# Side-chain swaps in a nanobody designed against a cyanovirin-N domain protein

The target was a cyanovirin-N domain protein from Trichlorobacter: MNTRQYIRSFLVAALLMATITGQSKAQNFSETCRNISLQGKYLSAVCMTSMKCTPGIESPCICDFLGMNCRIGRPTAIDLNQGISNLAGALKFKGTNFSTTCSNLHLEVKSGYEVAMTGSVTLHAKCKTGGLLSLDIPAALDLNTGLSNNKGVLLFDQ

The starting binder was this nanobody, numbered sequentially along its chain: QVQLVESGGGLAKPGGSLRLSCVATGTILRIANMGWYRQAPGKDRELVAEIVLYGIIFYADSVKGRFTISRDDAKNAVYLQMSDLKSEDTAVYYCNILMFINPYDPDDTEDYWGQGTRVTVSS

Computed backbone of the complex, before any changes:
């Protein structure tokens, strides 16, 4: 076994250990989804399924950064109110109904490069802090930290 | 069990119009995506238009501005209004319904397809 094979095996094991701790997942949905956009509280995209395809012949066909693995894309959408809350002016996963106390919702999408960079999909809003002296403050949440693409369907991480 | 019945295909002239209809029998869950795909001669099946959850609509670039998808939940139907038809639109058109049986298990879906309706656009 050469050094490259050993290093690849070690990196795969390290990624699996990270997902076990619940700190990160093996792959961000922004790497397997395209046309990511926000319509009010709804996030939509065209996301890779498990079905292989050939670009230029099948459509939509989404390829990885190397262009070597291409999958049929299917449209999908998710209601962000079903998995995101505003907690005292901060956007958090594993809660609900953030849009009732947040405004000026918009998305900032940064794609990765060829070297498997993670990229980001950041939800921006102005959110109320609540209480007697409630303020509207800027809030941001990287949606890669709590959303996944599973065979062309966007889902909240458990 | 869901069965899909497509209608409205046929022969059209360039610049003409057709309206495709797809009526589903059986129980359709509210959490379902409904759409139209097509397969032209010598090509694999491609997305034409789809209505996903929350009423969000996708169109293939080749049909944007010419085709309109709609659904009628009372009739369990999905429609494709095709306008400004071109020879490139010649294909068999398939209705698709993707039902989400268990929203907490992404593998618990049922994917239904119609038998197809042929659209031919020629002079």
């Amino acid at each position: 076994m050469n050094t490259r094979q050993y290093i690849r095996s070690f990196l795969v094991a390290a990624l699996l250990m990270a997902t076990i701790t619940g700190q990160s997942k093996a792959q961000n949905f922004s790497e397997t989804c395209r046309n990511i956009s926000l319509q009010g509280k709804y996030l939509s995209a065209v996301c890779m399924t498990s079905m292989k395809c050939t670009p230029g012949i099948e459509s939509p066909c989404i390829c990885d950064f190397l262009g070597m693995n291409c999958r049929i894309g299917r449209p999908t959408a998710i209601d962000l109110n079903q998995g995101i809350s505003n907690l005292a002016g901060a956007l958090k996963f594993k809660g609900t109904n953030f849009s009732t106390t947040c405004s000026n919702l918009h998305l900032e999408v940064k794609s990765g490069y060829e070297v498997a960079m993670t990229g980001s999909v950041t939800l921006h809003a102005k959110c109320k802090t609540g209480g007697l002296l409630s303020l509207d403050i800027p809030a941001a949440l990287d949606l890669n930290t709590g959303l996944s693409n599973n065979k062309g369907v966007l889902l909240f991480d458990q | 069990q869901v069965q899909l019945v497509e209608s409205g295909g046929g022969l059209a002239k360039p610049g003409g119009s057709l309206r495709l209809s797809c009526v589903a029998t059986g129980t359709i869950l509210r959490i379902a995506n409904m759409g139209w795909y097509r397969q032209a001669p010598g090509k694999d099946r491609e997305l034409v238009a789809e209505i996903v959850l929350y009423g969000i609509i996708f169109y293939a670039d080749s049909v944007k501005g010419r085709f309109t998808i709609s659904r009628d939940d009372a009739k369990n139907a999905v429609y494709l209004q095709m306008s400004d038809l071109k020879s490139e639109d010649t294909a068999v058109y398939y209705c698709n319904i993707l039902m989400f049986i268990n929203p907490y298990d992404p593998d618990d879906t049922e994917d239904y397809w119609g038998q197809g309706t042929r659209v031919t656009v020629s002079s």

All structures here were predicted, and each effect comes from comparing modelled interfaces rather than from measurement.

Trial 1. Swapping V52Q in CDR2 together with D107E in CDR3 gave a much poorer predicted binder. In the parent sequence, V52 rested against the target's P75, and D107 formed a salt bridge with the target's K151. The variant could not be placed reliably on the target, so its new contacts are unknown. Glutamine is longer and more polar than valine and may suit a proline ring poorly, while glutamate keeps the charge but moves it outward. Either could have been responsible, and neither was kept.

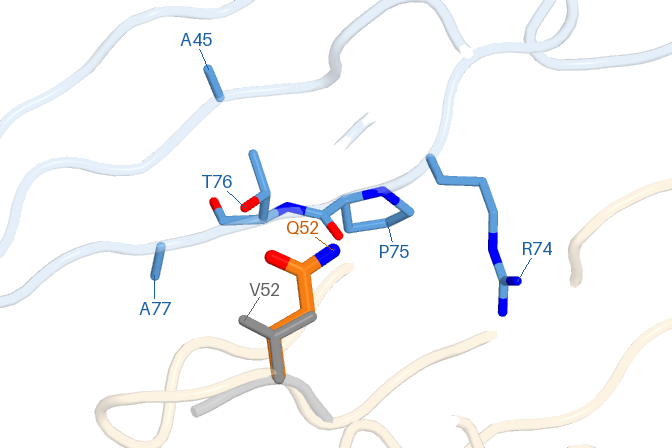
V52Q near target residues R74, P75 and T76, with the variant laid onto the earlier design's pose, the old side chain in gray, the new one in orange and the target's residues in blue. In every panel, a dashed line is a polar contact in that particular model; the text follows the consensus of the predictions, so the two can differ.

Trial 2. With F58S alone in CDR2, predicted affinity was far lower. The phenylalanine had covered the target's S44, A45, V46 and P75, and without it no dependable binding pose emerged. Serine is too small and polar to replace a ring lying across this largely nonpolar patch, which suggests that F58 was an anchor of the interface. The phenylalanine stayed.

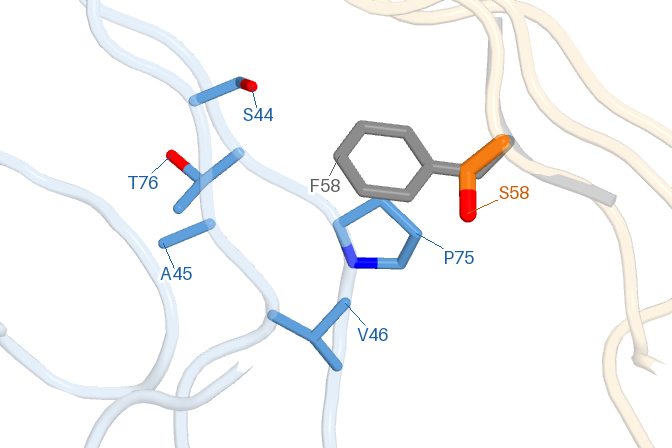
F58S beside target residues S44, A45, V46 and P75.

Trial 3. The CDR2 swap E50W was predicted to be severely damaging. E50 had made a salt bridge with the target's R74 and lain against the neighboring P75, whereas the tryptophan variant had no convincing placement. The swap removed a charge and added a large, rigid ring system in one step. Crowding next to P75 is a plausible cause, though there was no trustworthy structure to confirm it. The parent sequence was unchanged.

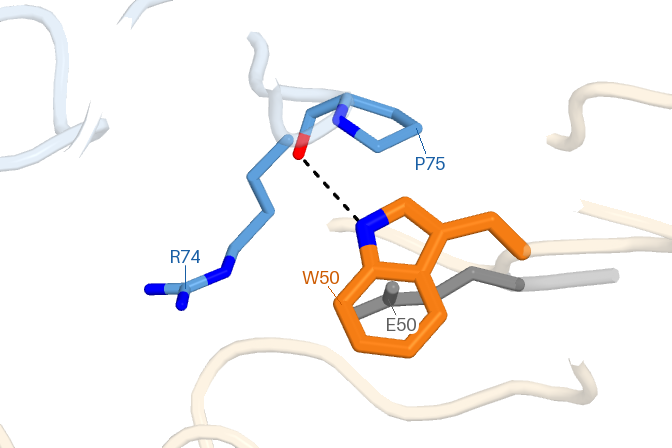
E50W with target residues R74 and P75.

Trial 4. Two CDR2 swaps, Y54I and I56V, were together expected to reduce affinity sharply. Y54 had spread over the target's Y42, A77, I78 and D79, with the binder's I56 alongside it against Y42 and S44. Both replacements were hydrophobic but smaller, and the way the variant bound was left uncertain. They may have covered too little of this strand surface, although the loss cannot be assigned to either one. Both were dropped.

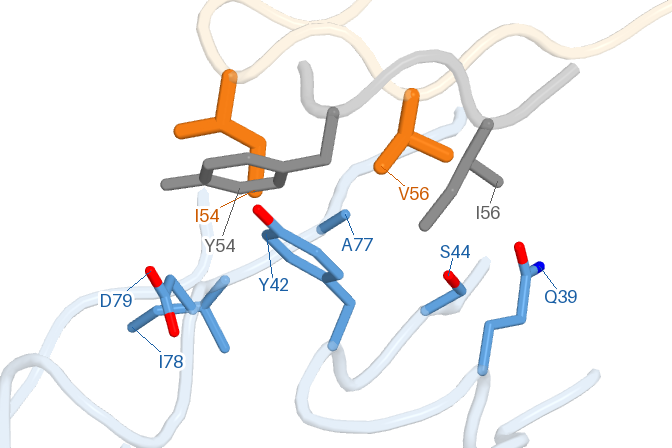
Y54I and I56V among target residues Y42, S44, A77, I78 and D79.

Trial 5. The CDR3 swap P106A produced a better predicted binder. Proline had touched the target's N150, and alanine kept that contact while also reaching the target's V153. Since alanine is the smaller residue, the gain probably came from the backbone: removing proline's ring may have let the loop settle closer to the target. This variant became the parent sequence.

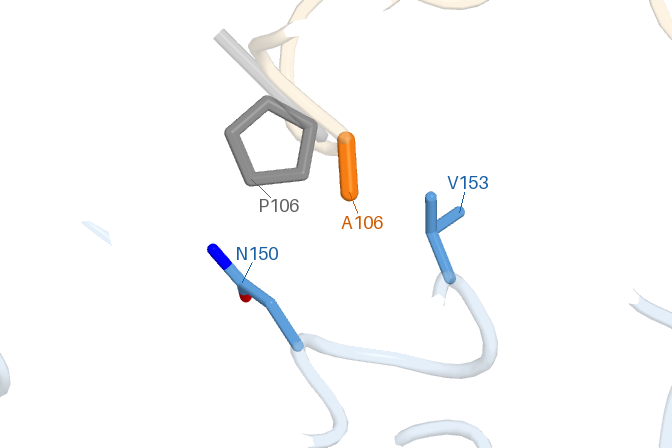
P106A near target residues N150 and V153, with the old binder laid onto the new pose.

Trial 6. Predicted affinity was lower when L53P in CDR2 was combined with D111Y in CDR3. Leucine and proline at 53 both only grazed the target's A77. At 111, the salt bridge to the target's R74 gave way to a tyrosine that leaned on R74 and hydrogen-bonded to the backbone of the target's K151. Elsewhere, the binder's N33 gained a hydrogen bond to the backbone of target P75, while its E46 and F58 lost touch with target S59 and A45, respectively. The new bonds may not have made up for the lost charge pair, or proline may have strained CDR2. Neither swap was carried forward.

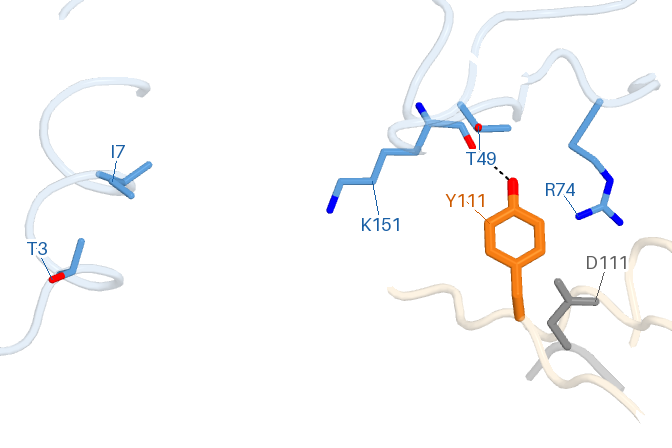
D111Y with target residues R74 and K151.

Trial 7. A variant carrying L53Y in CDR2 and L98Y in CDR3 was predicted to bind far more weakly. Both leucines had been marginal contacts, L53 with the target's A77 and L98 with the target's R74, yet the variant had no reliable pose. Such faint contacts do not explain so large a loss. One of the tyrosines may have lacked room, or buried its hydroxyl without a partner. The leucines were retained.

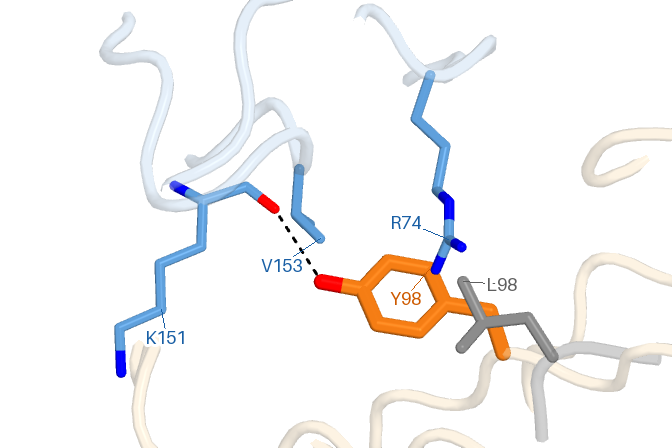
L98Y near target residues R74, K151 and V153.

Trial 8. The CDR3 swap D108E was predicted to be tolerated, leaving affinity about the same. Neither aspartate nor glutamate made a consistent contact with the target. Lengthening a side chain while keeping its charge would be expected to matter little at such a position. With nothing gained, D108 stayed in the parent sequence.

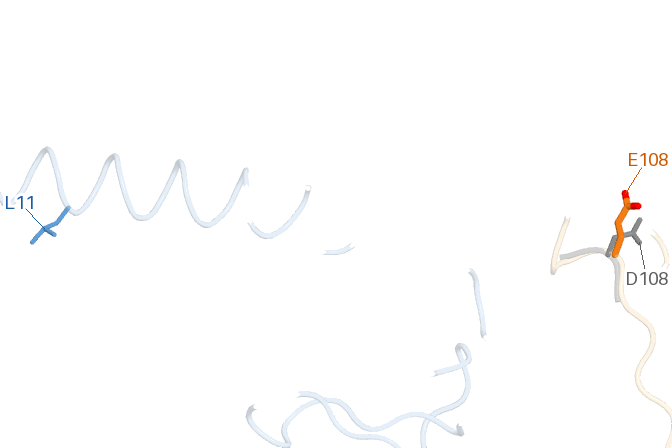
D108E shown with target residue L11.

Trial 9. Y54E in CDR2, paired with Y104I in CDR3, was expected to reduce affinity greatly. Y54 had been lying across the target's Y42, A77, I78 and D79, while Y104 only brushed the target's L155. The variant could not be positioned with confidence. Glutamate at 54 is the likelier culprit, since it gave up an aromatic surface and could have brought a negative charge near D79, but Y104 might also have helped to shape its loop. Both tyrosines were kept.

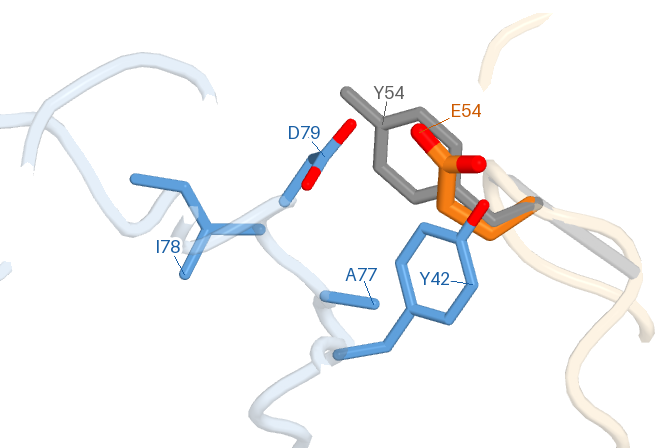
Y54E near target residues Y42, A77, I78 and D79, with the variant laid onto the earlier design's pose.

Trial 10. The adjacent CDR3 swaps A106R and D107S yielded a much better predicted binder. A106 had sat against the target's N150 and V153, whereas arginine made only light contact with V153 and the target's L155. Position 107 gave up its salt bridge with the target's K151, and the serine settled against N150 instead. These contacts do not readily account for so large a gain. The loop may have found a more comfortable arrangement, or benefited from its more positive charge. Neither swap can take the credit alone, and both entered the parent sequence.

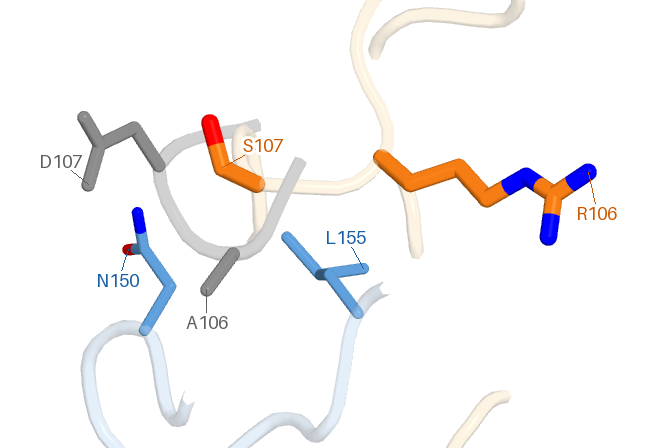
A106R and D107S near target residues N150 and L155, with the old binder laid onto the new pose.

Trial 11. Predicted affinity was much lower with the single CDR3 swap L98V. By this point L98 lay firmly against the target's R74, and valine touched the same residue, so a change of partners does not explain the drop. Valine is shorter and branches closer to the backbone, and it may have filled the space beside the arginine less well. It was not adopted.

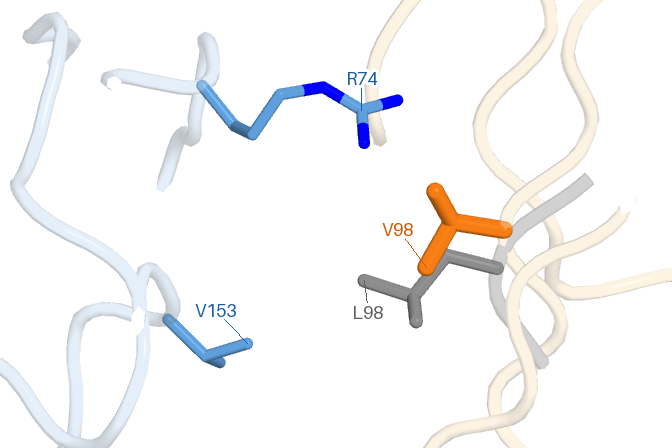
L98V beside target residues R74 and V153.

Trial 12. S107Y in CDR3 was predicted to be strongly damaging. Serine had rested against the target's N150. Tyrosine kept that contact, added a backbone hydrogen bond to N150 and reached the target's L155, while the binder's R106 gained a hydrogen bond to the backbone of target F156. The extra contacts give no explanation for the loss, though fitting in the ring may have forced the loop into a less favorable shape. Serine remained.

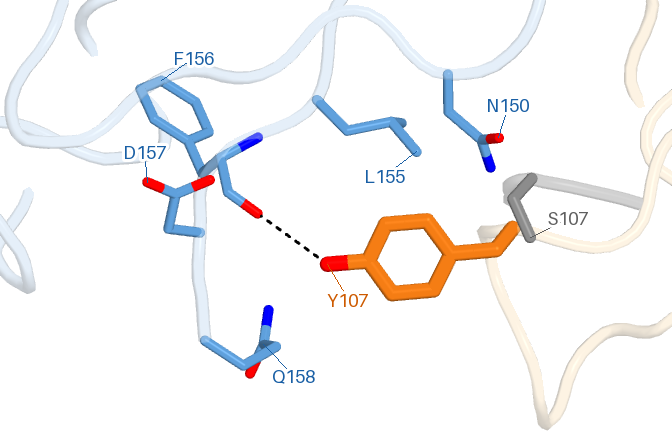
S107Y among target residues N150, L155 and F156.

Trial 13. Another swap at that position, S107P, also made a far poorer predicted binder. Serine's contact with the target's N150 disappeared, and proline met the target's L155 instead. Proline restricts the backbone and has no amide hydrogen to donate, so it may have redirected the loop. Taken with the tyrosine result, this suggests that position 107 had little tolerance for bulk or rigidity. The parent sequence again kept S107.

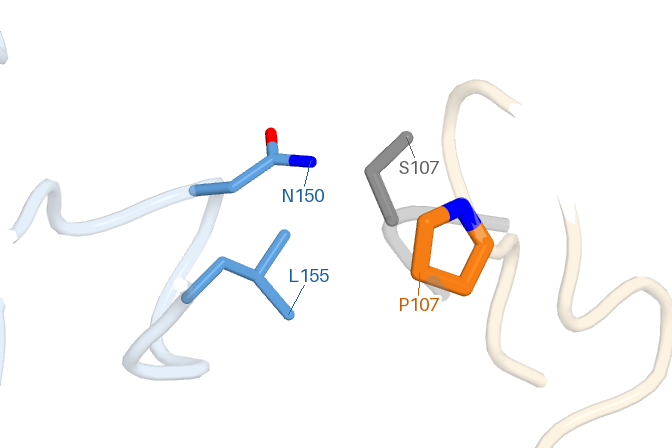
S107P near target residues N150 and L155.

Trial 14. With E50I in CDR2 and L98F in CDR3, the nanobody was predicted to bind more tightly. In the parent sequence, E50 no longer showed its original salt bridge with the target's R74 and simply lay against the target's P75. Isoleucine preserved that contact with a nonpolar side chain much smaller than the tryptophan tried earlier. Phenylalanine at 98 stayed against R74 and extended to the target's V153, while the binder's V52 lost a contact with target T76. Shedding an unpaired charge could have helped, as could setting an aromatic ring beside an arginine. The swaps were not tested separately, and both were carried forward.

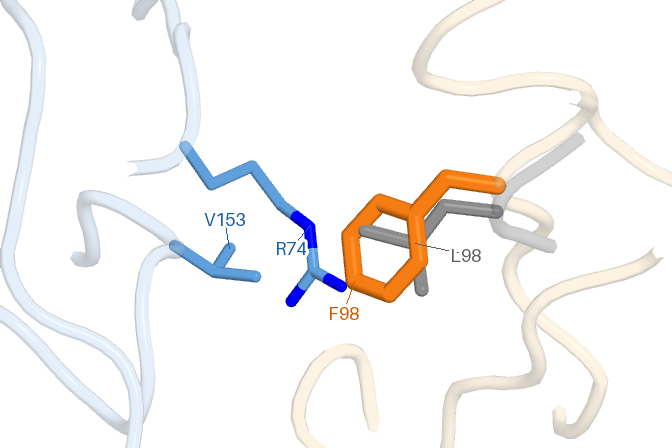
L98F with target residues R74 and V153.

Trial 15. Combining Y54W in CDR2 with S107A in CDR3 left predicted affinity far lower. Tryptophan kept tyrosine's contacts with the target's Y42, I78 and D79 but traded A77 for Q82. Alanine made a backbone hydrogen bond to the target's N150, which serine had by now been only skimming. The whole pose shifted, giving hydrogen bonds from binder D44 to the backbone of target T54 and from binder N96 to target R74. However, the binder's N33 and L47 lost their hydrogen bonds to the backbone of target P75 and S59, respectively, and its D44 left target I57. The larger ring may have levered the nanobody out of place, though alanine could have contributed. Neither swap was kept.

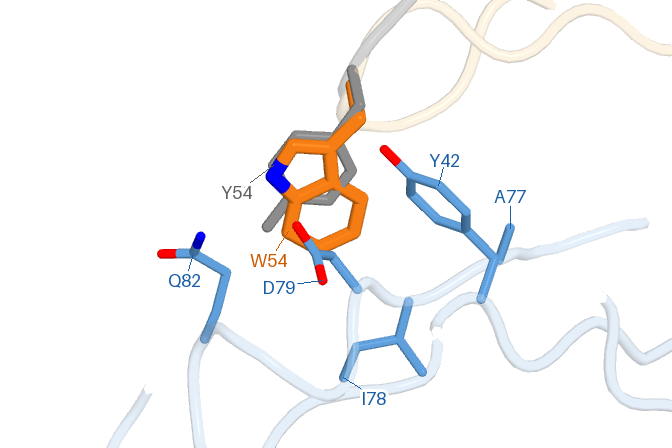
Y54W near target residues Y42, A77, I78, D79 and Q82, with the old binder laid onto the new pose.

Trial 16. I56T in CDR2 and F100H in CDR3 were together predicted to weaken binding drastically. I56 had rested on the target's S44 and F100 on the target's V153, and no credible pose was found once they were replaced. Each swap made a hydrophobic side chain smaller and more polar. Polar groups are costly to bury without a partner, which could explain the result at either site. The parent sequence stood.

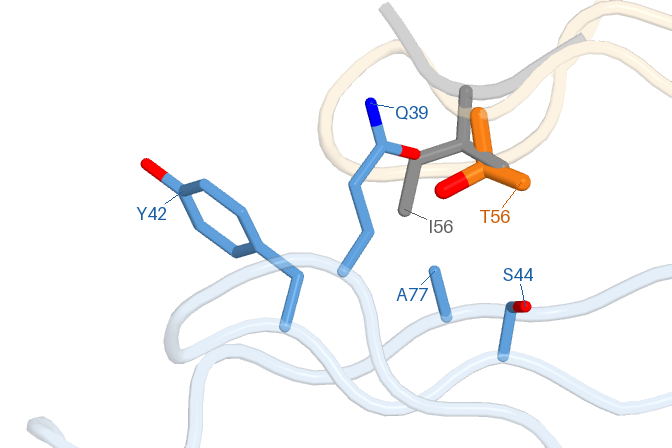
I56T near target residues Y42 and S44, with the variant laid onto the earlier design's pose.

Trial 17. The pair V52T in CDR2 and R106W in CDR3 gave a far poorer predicted binder. Valine had lain against the target's P75, but threonine only grazed the target's A77. Arginine had been resting on the target's L155, whereas tryptophan moved to the target's last residue, Q158, and made a backbone hydrogen bond there. The nanobody shifted, with its Y54, I56 and F58 picking up target Q82, A77 and T76, respectively. As in trial 15, the hydrogen bonds from the binder's N33 and L47 were lost, along with the contact between its D44 and target I57. That repetition suggests these interactions marked the preferred pose, although which swap disturbed it is unclear. Both were discarded.

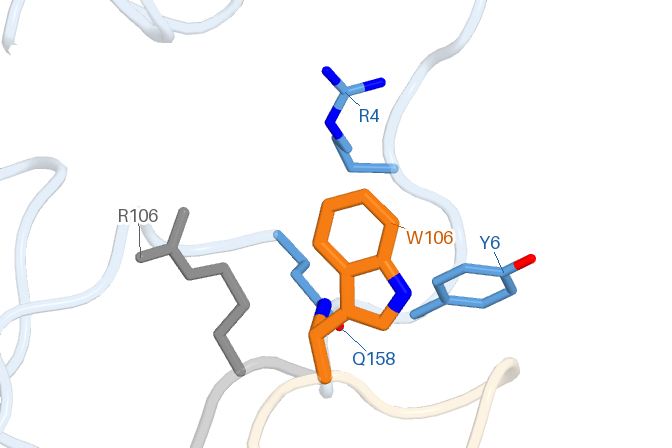
R106W near target residue Q158, with the old binder laid onto the new pose.

Trial 18. The CDR2 swaps L53Y and F58Q were expected to reduce affinity steeply. L53 had had only a glancing contact with the target's A77, while F58 covered the target's S44, A45, V46 and P75. The variant's placement was unreliable. Serine had already suggested that a polar residue could not stand in for F58, and glutamine fits that reading. However, L53Y was also present in the large predicted loss of trial 7, so it may share the blame. The parent sequence did not change.

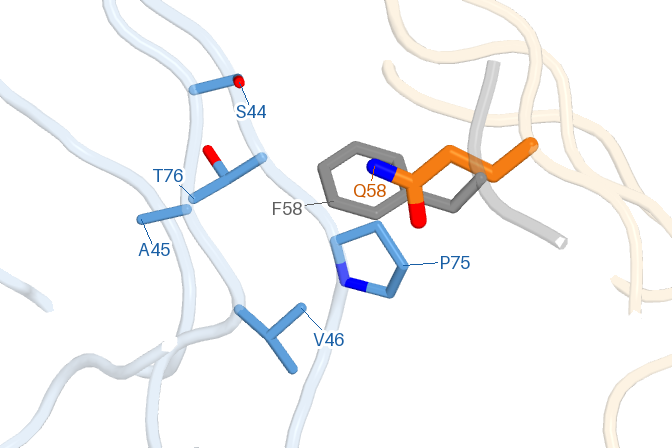
F58Q beside target residues S44, A45, V46 and P75.

The best design overall came from trial 14. It differed from the start by E50I, L98F, P106R and D107S, had a confidently modelled interface and was a far better predicted binder.

Its sequence was: QVQLVESGGGLAKPGGSLRLSCVATGTILRIANMGWYRQAPGKDRELVAIIVLYGIIFYADSVKGRFTISRDDAKNAVYLQMSDLKSEDTAVYYCNIFMFINPYDRSDTEDYWGQGTRVTVSS

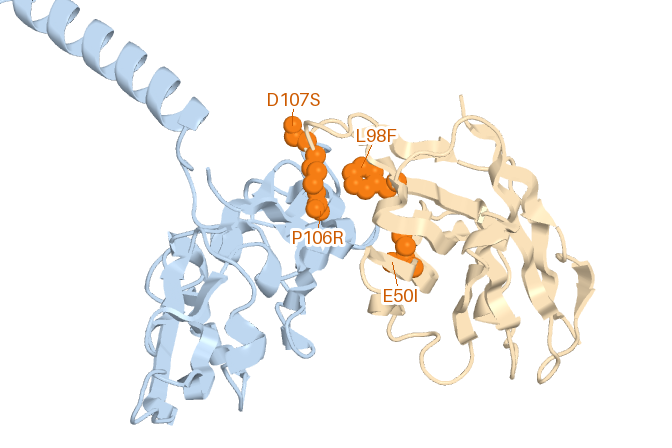
The whole final complex, with the target in pale blue, the binder in pale orange and the side chains that differ from the start as orange spheres.

Against this target, the predictions favored a largely nonpolar CDR2 surface. The binder's I50, V52 and F58 gathered around the target's P75, with F58 also covering target S44, A45 and V46. The binder's I56 met target S44, and its Y54 spanned target Y42, A77, I78 and D79. The case for a large nonpolar side chain was clearest at 58, where a single swap tested it. Support for tyrosine at 54 and branched hydrophobic residues at 50, 52 and 56 rested mainly on paired swaps.

In CDR3, the predictions favored phenylalanine at 98 against the target's R74 and V153, another at 100 against V153, and aspartate at 111 to pair with R74. Arginine at 106, lying along the target's L155, did well in combination with a small serine at 107. The preferred pose also kept hydrogen bonds from binder N33 and framework L47 to the backbone of target P75 and S59, respectively.

The predictions argued against polar replacements in the hydrophobic core of the interface, tryptophan at 50, valine at 98, and tyrosine or proline at 107. They also gave reason to distrust new contacts that came with a displaced pose, and to avoid protecting every salt bridge: the design improved in prediction while giving up the one to the target's K151.